Nanobody variants against an HTH arsR-type domain-containing protein

Our target is an HTH arsR-type domain-containing protein from Pseudomonadota.

Target sequence: MEFYVDIDLASTGFAAVGSSPRLQVLTLLVRSGEAGLTTGDIQQKLGIPASTLTHHLKHLADGNIIKQVKQGRAVFNIANYDHLHALADFLLNECCVDALPETEV

Starting nanobody: ELQLVESGGGLVQAGGSLTVSCAASGFNISVATMGWSRQAPGKERELVAAINSVGQTQMADTVKGRFTISRDNAKNTLYLQMNSLKPEDTAMYYCAKAPYRGGIRVDYWGQGTQVTVSG

This is the structural model for those sequences.
């Protein structure tokens, strides 16, 4: 059973994390673990305007980098560990496929 | 603690339909690759369906077009809708979680729910 990340899905994911502010948000969420953080928790920890944070979270979610999950009345922001690993594997699975040992010399 | 609890199995006539469920706790299914495996008597366990964290699905050829995998992230619950059931679909059905490194290896299994197709 295999899932592949095509170039378009990978590009969208890398673009979502390709800004310092969004990467700072992601790093905080990755460190928080599977419990995640509410938007208010993130805002309190980073000290950024609510509208700016909402925009960052939407961009990250659109890239499948985070999930926003209802738990009761609260909405939690959770790093998408499955997809983060898939993006890393996208790069690493291409490792050295064209680099054969140069044994002819 | 990670737990996967399957339910909804039972006896159904050939050609019928059945939905089995898997309630997950200790982790969020929305950030994991989840799947369904089955094991018929005297046969090896086989993966029949999987869904990843971006909503892509894979189905075994033996069930393609008849089974649908889905999840409800709010309930942290995985589903397998089984239509056009055949006697060869008779098996213990297990909910499965893959490790986060995107491997095909299943790290966690539930206790299973029995599906029996008569006729």
């Amino acid at each position: 059973m295999e899932f592949y990340v095509d170039i378009d899905l990978a590009s969208t994911g890398f673009a979502a994390v390709g800004s310092s502010p969004r990467l700072q948000v992601l790093t905080l969420l990755v460190r928080s673990g599977e419990a995640g953080l509410t938007t208010g928790d993130i805002q309190q920890k980073l000290g950024i305007p609510a509208s700016t944070l909402t925009h960052h979270l939407k961009h990250l979610a659109d890239g499948n980098i985070i999930k926003q999950v209802k738990q009761g009345r609260a909405v939690f922001n959770i790093a998408n560990y499955d997809h983060l690993h898939a993006l890393a594997d996208f790069l690493l699975n291409e490792c050295c496929v064209d680099a054969l040992p140069e044994t002819e010399v | 603690e990670l737990q996967l609890v399957e339910s909804g199995g039972g006896l159904v006539q050939a050609g019928g339909s059945l939905t089995v469920s898997c309630a997950a706790s200790g982790f969020n299914i929305s950030v994991a690759t989840m799947g369904w495996s089955r094991q018929a008597p005297g046969k090896e366990r086989e993966l029949v369906a999987a869904i990843n964290s971006v909503g892509q699905t894979q189905m075994a050829d033996t069930v393609k077009g008849r089974f649908t995998i889905s999840r409800d992230n709010a309930k942290n619950t995985l589903y397998l809708q089984m239509n056009s059931l055949k006697p060869e679909d008779t098996a213990m059905y297990y909910c499965a979680k893959a490790p986060y490194r995107g491997g095909i290896r299943v790290d966690y299994w539930g206790q299973g729910t029995q599906v029996t197709v008569s006729g």

Every structure and outcome here is a computed prediction, not a laboratory measurement.

We begin with p.Ala50Lys and p.Gln56Arg in the binder's CDR2, where both original residues rest against the target's Phe3. It would seem that the pair leaves predicted affinity lower, so the starting nanobody remains our working design. No reliable binding pose emerges, but long, positively charged side chains may be poor company for that aromatic ring.

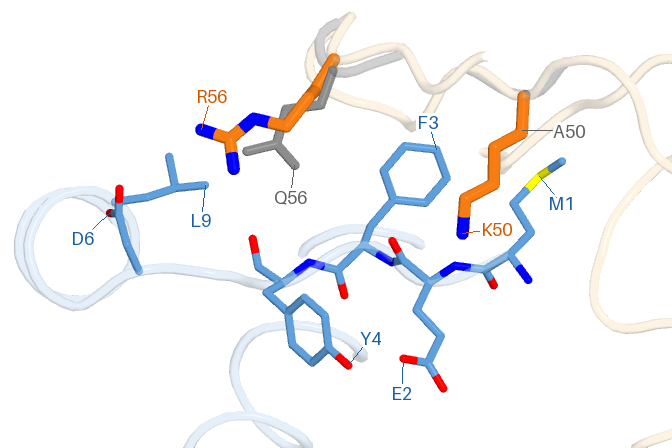
Substitutions p.Ala50Lys and p.Gln56Arg are laid onto the earlier pose near target Phe3 and Tyr4, with old side chains gray, new ones orange and target residues blue. These views use one predicted model apiece and draw its polar contacts as dashes; only those that persist from model to model count as bonds in the text.

Next come p.Gln58Phe and p.Tyr100His. In CDR2, Gln58 lies along target Met1, Glu2 and Phe3 and hydrogen bonds to the Glu2 backbone. In CDR3, Tyr100 hydrogen bonds to target Glu34 and touches Tyr81. Incorporating both is expected to reduce affinity. The new pose is uncertain, though phenylalanine's inability to make glutamine's hydrogen bond could contribute.

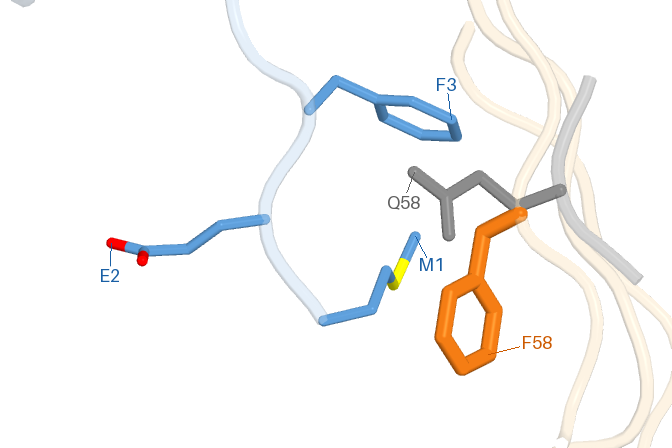
Here is p.Gln58Phe beside target Met1, Glu2 and Phe3.

Now consider p.Ser53Gln and p.Ile104His. Ser53 of CDR2 hydrogen bonds with target Lys67, Asn80 and Asp82, while Ile104 of CDR3 contacts target Met1 and Glu2. The thing to know about this pair is that it greatly weakens the modelled interaction. We have no dependable pose, but glutamine may be too long for serine's polar niche.

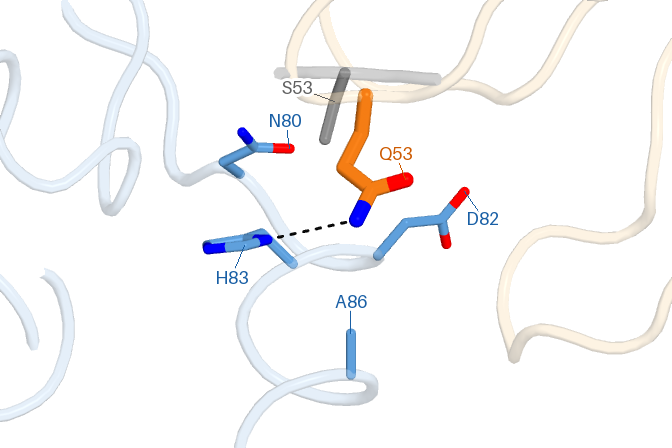
Substitution p.Ser53Gln appears with target Asn80, Asp82 and His83.

With p.Ser53Asn and p.Gln56Ile, we change that same serine along with the glutamine lying against target Phe3. It would seem that these leave predicted affinity far lower. The binder cannot be placed with confidence; perhaps even asparagine's shorter amide disturbs the hydrogen bonds, though either substitution could be responsible.

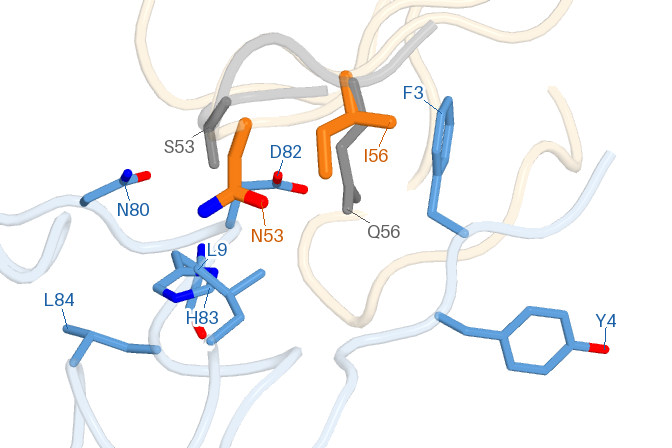
Substitutions p.Ser53Asn and p.Gln56Ile are laid onto the earlier pose near target Phe3, Asn80 and Asp82.

Take p.Thr33Val and p.Thr57Ala. Thr33 in CDR1 hydrogen bonds to target Asp82, and Thr57 in CDR2 only grazes target Phe3. Incorporating them is predicted to reduce affinity. The pose is unresolved, but valine keeps threonine's shape without its hydroxyl, so losing the bond to the aspartate is a plausible cost.

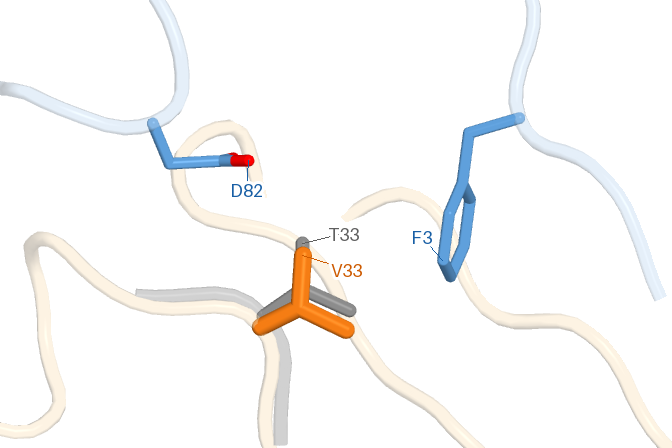
We see p.Thr33Val with target Phe3 and Asp82.

In CDR3, p.Tyr100Thr and p.Arg101Tyr replace the tyrosine that meets target Glu34 and Tyr81 and the arginine that leans on target His85. What to know here is that the predicted interaction weakens. Without a trustworthy pose, we can only suspect that an aromatic ring one position along cannot replace the original ring and charge.

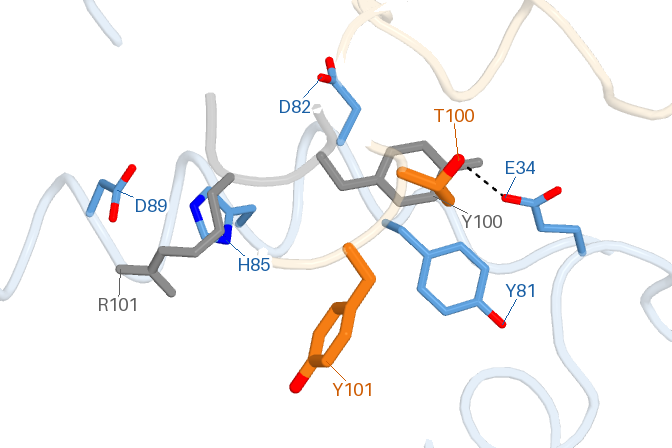
Substitutions p.Tyr100Thr and p.Arg101Tyr appear with target Glu34, Tyr81, Asp82 and His85.

Our next variant combines p.Ser30Leu in CDR1 with p.Thr57Phe in CDR2. The serine brushes target Lys67, Val69 and Asn80, and the threonine brushes target Phe3. It would seem that the pair leaves predicted affinity higher, and this becomes the working design. Both new side chains still make only glancing contact, although binder Val31 gains packing against target Tyr81. The contacts do not clearly explain the gain.

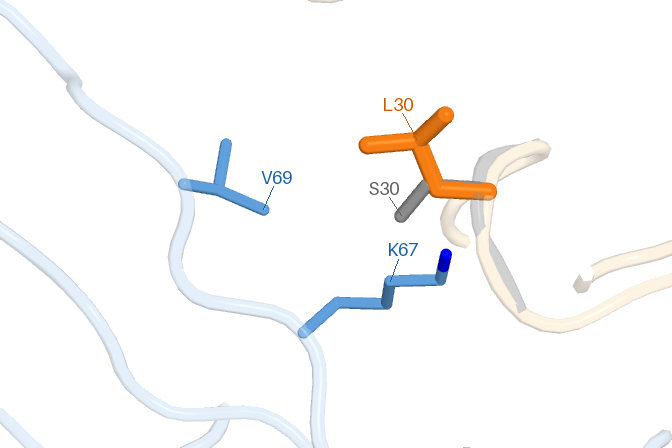
Here is p.Ser30Leu beside target Lys67 and Val69.

To that design we add p.Asn28Pro and p.Pro99Arg. Asn28 in CDR1 sits against target Ile78, while Pro99 in CDR3 has no consistent partner. Incorporating these is expected to boost affinity, and both carry forward. Pro28 meets target Val69, and Arg99 just reaches target Asp82. Binder Leu30 now rests on target Lys67, and binder Tyr100 contacts target Glu2 and hydrogen bonds to the Phe3 backbone. Meanwhile, binder Val31 gives up its contacts with target Asn80, Tyr81 and Asp82. Adding one proline and removing another may reshape how the loops settle.

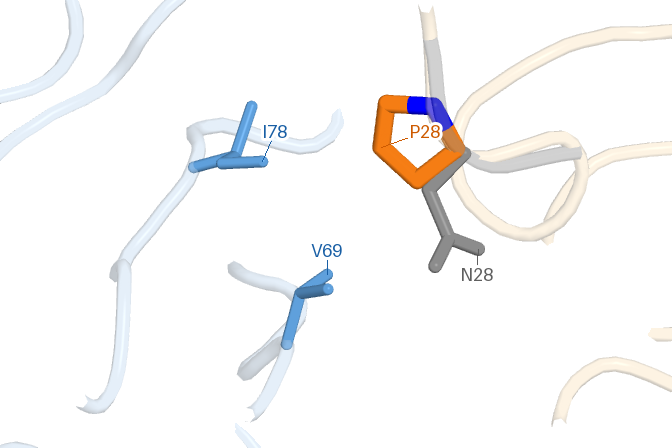
Substitution p.Asn28Pro is shown near target Val69 and Ile78, with the old binder laid onto the new pose.

Now we try p.Ala50Gly and p.Arg101Tyr. The alanine touches target Phe3, and in this working design the arginine forms a salt bridge with target Asp82 besides contacting His85. The thing to know about this variant is that it sharply weakens the computed interaction. Gly50 only skims target Met1 and Phe3, Tyr101 only skims target His85, and binder Tyr100 loses its bond to the target backbone. Losing both a packing methyl group and a charge pair probably matters.

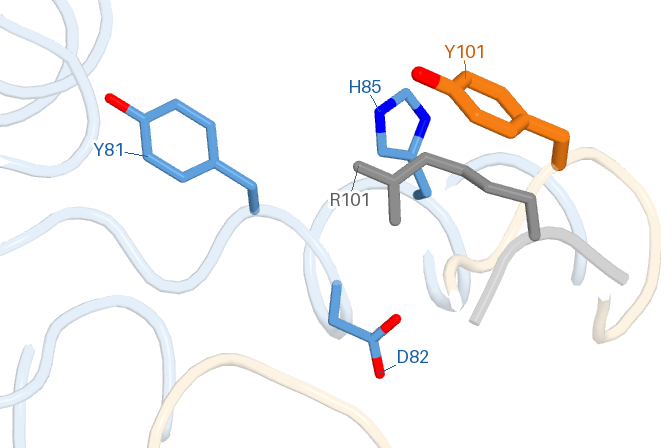
We see p.Arg101Tyr with target Tyr81, Asp82 and His85.

Next, p.Phe57Met in CDR2 and p.Gly102Asp in CDR3 alter residues that lightly touch target Phe3 and Asp89, respectively. It would seem that they leave modelled affinity lower. Met57 stays marginal, Asp102 finds no lasting contact, and binder Tyr100 again loses its bond to the backbone of target Phe3. The new carboxylate may be repelled by target Asp89.

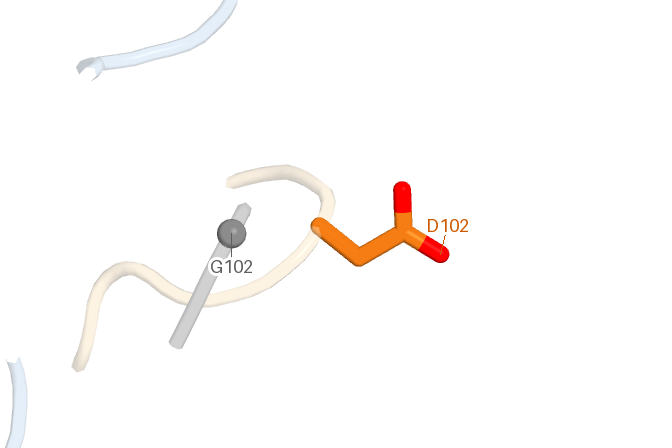
Substitution p.Gly102Asp is shown with the old binder laid onto the new pose and no target residue close enough to draw.

What about p.Leu30Glu with p.Ile104Gln? The leucine lies against target Lys67, and the isoleucine against target Met1 and Phe3. Incorporating the pair is predicted to reduce affinity greatly. No convincing pose results, but a polar amide would seem a poor replacement for isoleucine between those hydrophobic partners.

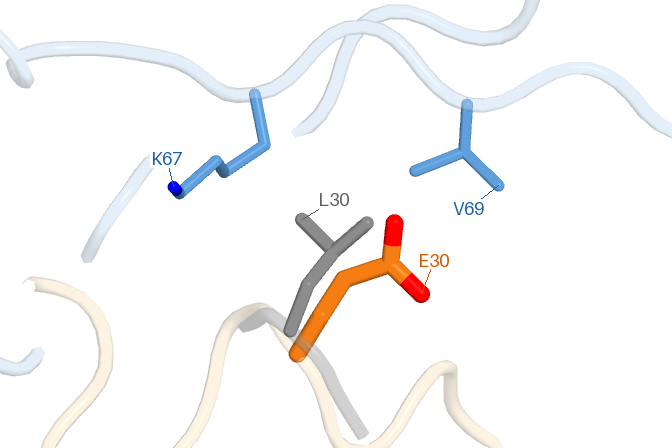
Here is p.Leu30Glu beside target Lys67 and Val69.

Back in CDR3, p.Arg101Thr and p.Gly102Tyr replace the arginine engaging target Asp82 and His85 and the glycine grazing target Asp89. The point about this pair is that it weakens the predicted interaction. Both new residues contact target Asp89, and the tyrosine also reaches target Asn93. That packing apparently fails to repay the lost salt bridge and the lost hydrogen bond from binder Gln56 to the backbone of target Tyr4.

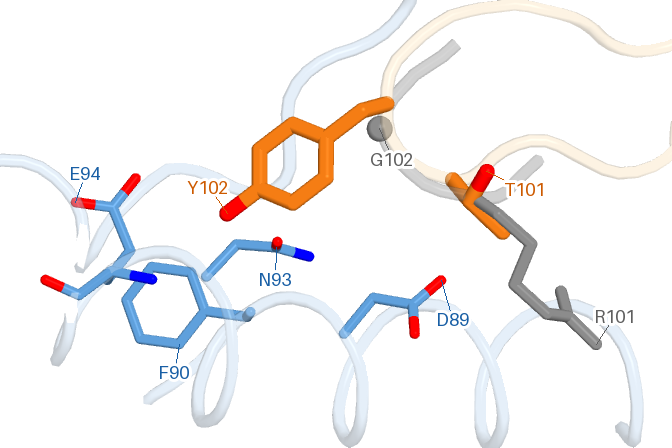
Substitutions p.Arg101Thr and p.Gly102Tyr appear near target Asp89 and Asn93, with the old binder laid onto the new pose.

Consider p.Leu30Glu together with p.Ser53Thr. The leucine contacts target Lys67, and the serine hydrogen bonds with target Lys67 and Asn80. It would seem that this combination leaves predicted affinity higher, so both enter the working design. Glu30 rests on target Val69, with no salt bridge in evidence. Thr53 keeps hydrogen bonds to target Lys67 and Asn80 and adds packing against Asp82, plausibly because it preserves the hydroxyl while adding only a methyl group. Since p.Leu30Glu appears in both a gain and a large loss, suspicion for that loss falls on p.Ile104Gln, though neither is tested alone.

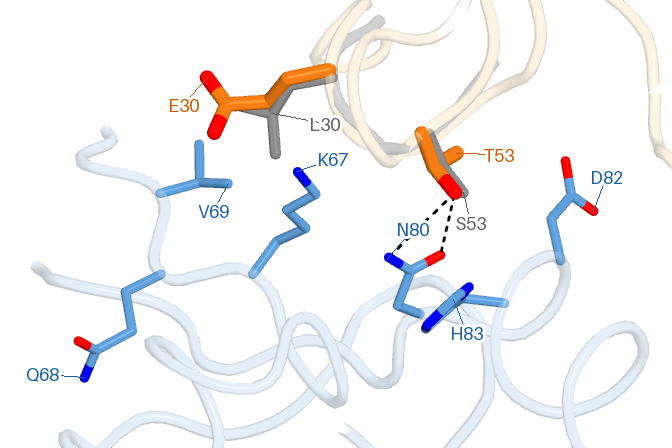
We see p.Ser53Thr and p.Leu30Glu with target Lys67, Val69, Asn80 and Asp82.

From here we make p.Met59Tyr in CDR2 and p.Gly102Arg in CDR3. The methionine has faint contact with target Met1, and the glycine with target Glu2, His85 and Asp89. Incorporating them is not expected to alter affinity appreciably, and neither is kept. Tyr59 remains peripheral, while Arg102 makes a salt bridge with target Asp89. The contacts do not explain why that brings no benefit, though a charge pair at an interface's edge often gains little over contact with water.

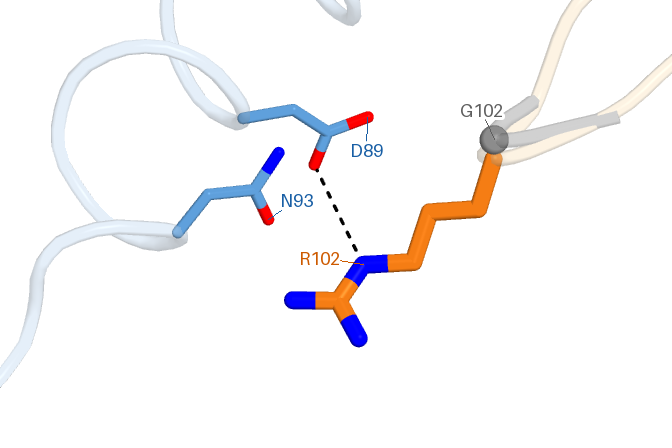
Substitution p.Gly102Arg appears with target Asp89 and Asn93.

Then we have p.Asn52Leu and p.Arg101Gln. The CDR2 asparagine sits against target Phe3, and the arginine pairs with target Asp82 and touches His85. The thing to know about these is that they greatly weaken the modelled interaction. Leu52 still meets target Phe3 and Gln101 hydrogen bonds to target His85, but the salt bridge is gone, as is the bond from binder Gln58 to the backbone of target Glu2. The missing charge is a likely contributor.

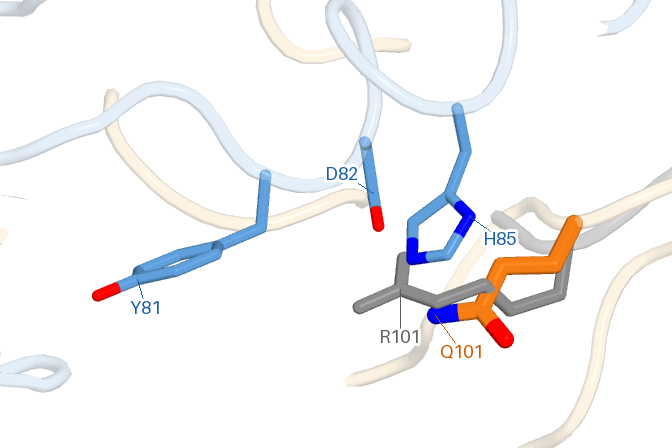
Here is p.Arg101Gln beside target Tyr81, Asp82 and His85.

In p.Thr33Met with p.Asn52Ile, we replace a threonine that hydrogen bonds to target Asp82 through both backbone and side chain, and the asparagine beside target Phe3. It would seem that these leave predicted affinity far lower. The pose is too uncertain to read, but methionine lacks the hydroxyl and may crowd the aspartate, and a hydrophobic replacement for binder Asn52 again accompanies a large loss.

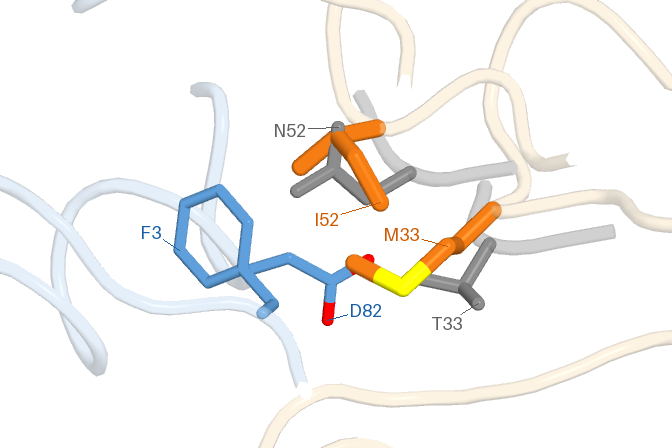
We see p.Thr33Met and p.Asn52Ile with target Phe3 and Asp82.

The best design overall therefore carries p.Asn28Pro, p.Ser30Glu (by way of leucine), p.Ser53Thr, p.Thr57Phe and p.Pro99Arg. It is predicted to bind far better than the start, with moderate confidence in the modelled interface.

Final nanobody: ELQLVESGGGLVQAGGSLTVSCAASGFPIEVATMGWSRQAPGKERELVAAINTVGQFQMADTVKGRFTISRDNAKNTLYLQMNSLKPEDTAMYYCAKARYRGGIRVDYWGQGTQVTVSG

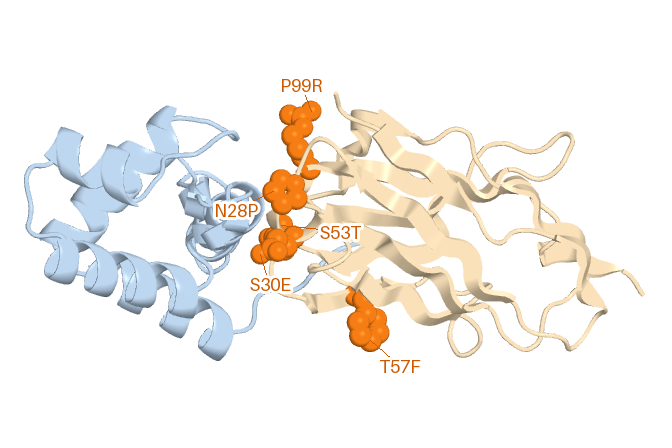
The whole final complex shows the target in pale blue and the binder in pale orange, with side chains that differ from the start as orange spheres.

So what does this target want from a binder? Our substitutions all come in pairs, so preferences at single positions are inferences. Around target Asn80, Asp82 and His85, the predictions favor small hydroxyl side chains at binder positions 33 and 53, threonine in both, and arginine at 101 for its salt bridge. Along target Met1 to Tyr4, they favor keeping the packing from binder Leu47, Ala50, Asn52 and Ile104, with binder Gln56, Gln58 and Tyr100 hydrogen bonding to the target backbone. On the target strands, binder Pro28, Glu30 and Val31 supply further packing.

The predictions disfavor amide side chains at binder position 53, losing the hydroxyl at 33 or the charge at 101, and polar replacements at 104. They also count against lysine or glycine at 50, branched hydrophobic residues at 52 and possibly an acid at 102. Reaching for target Asp89 brings no predicted gain in these variants, so the contacts to protect first are those around target Phe3 and Asp82.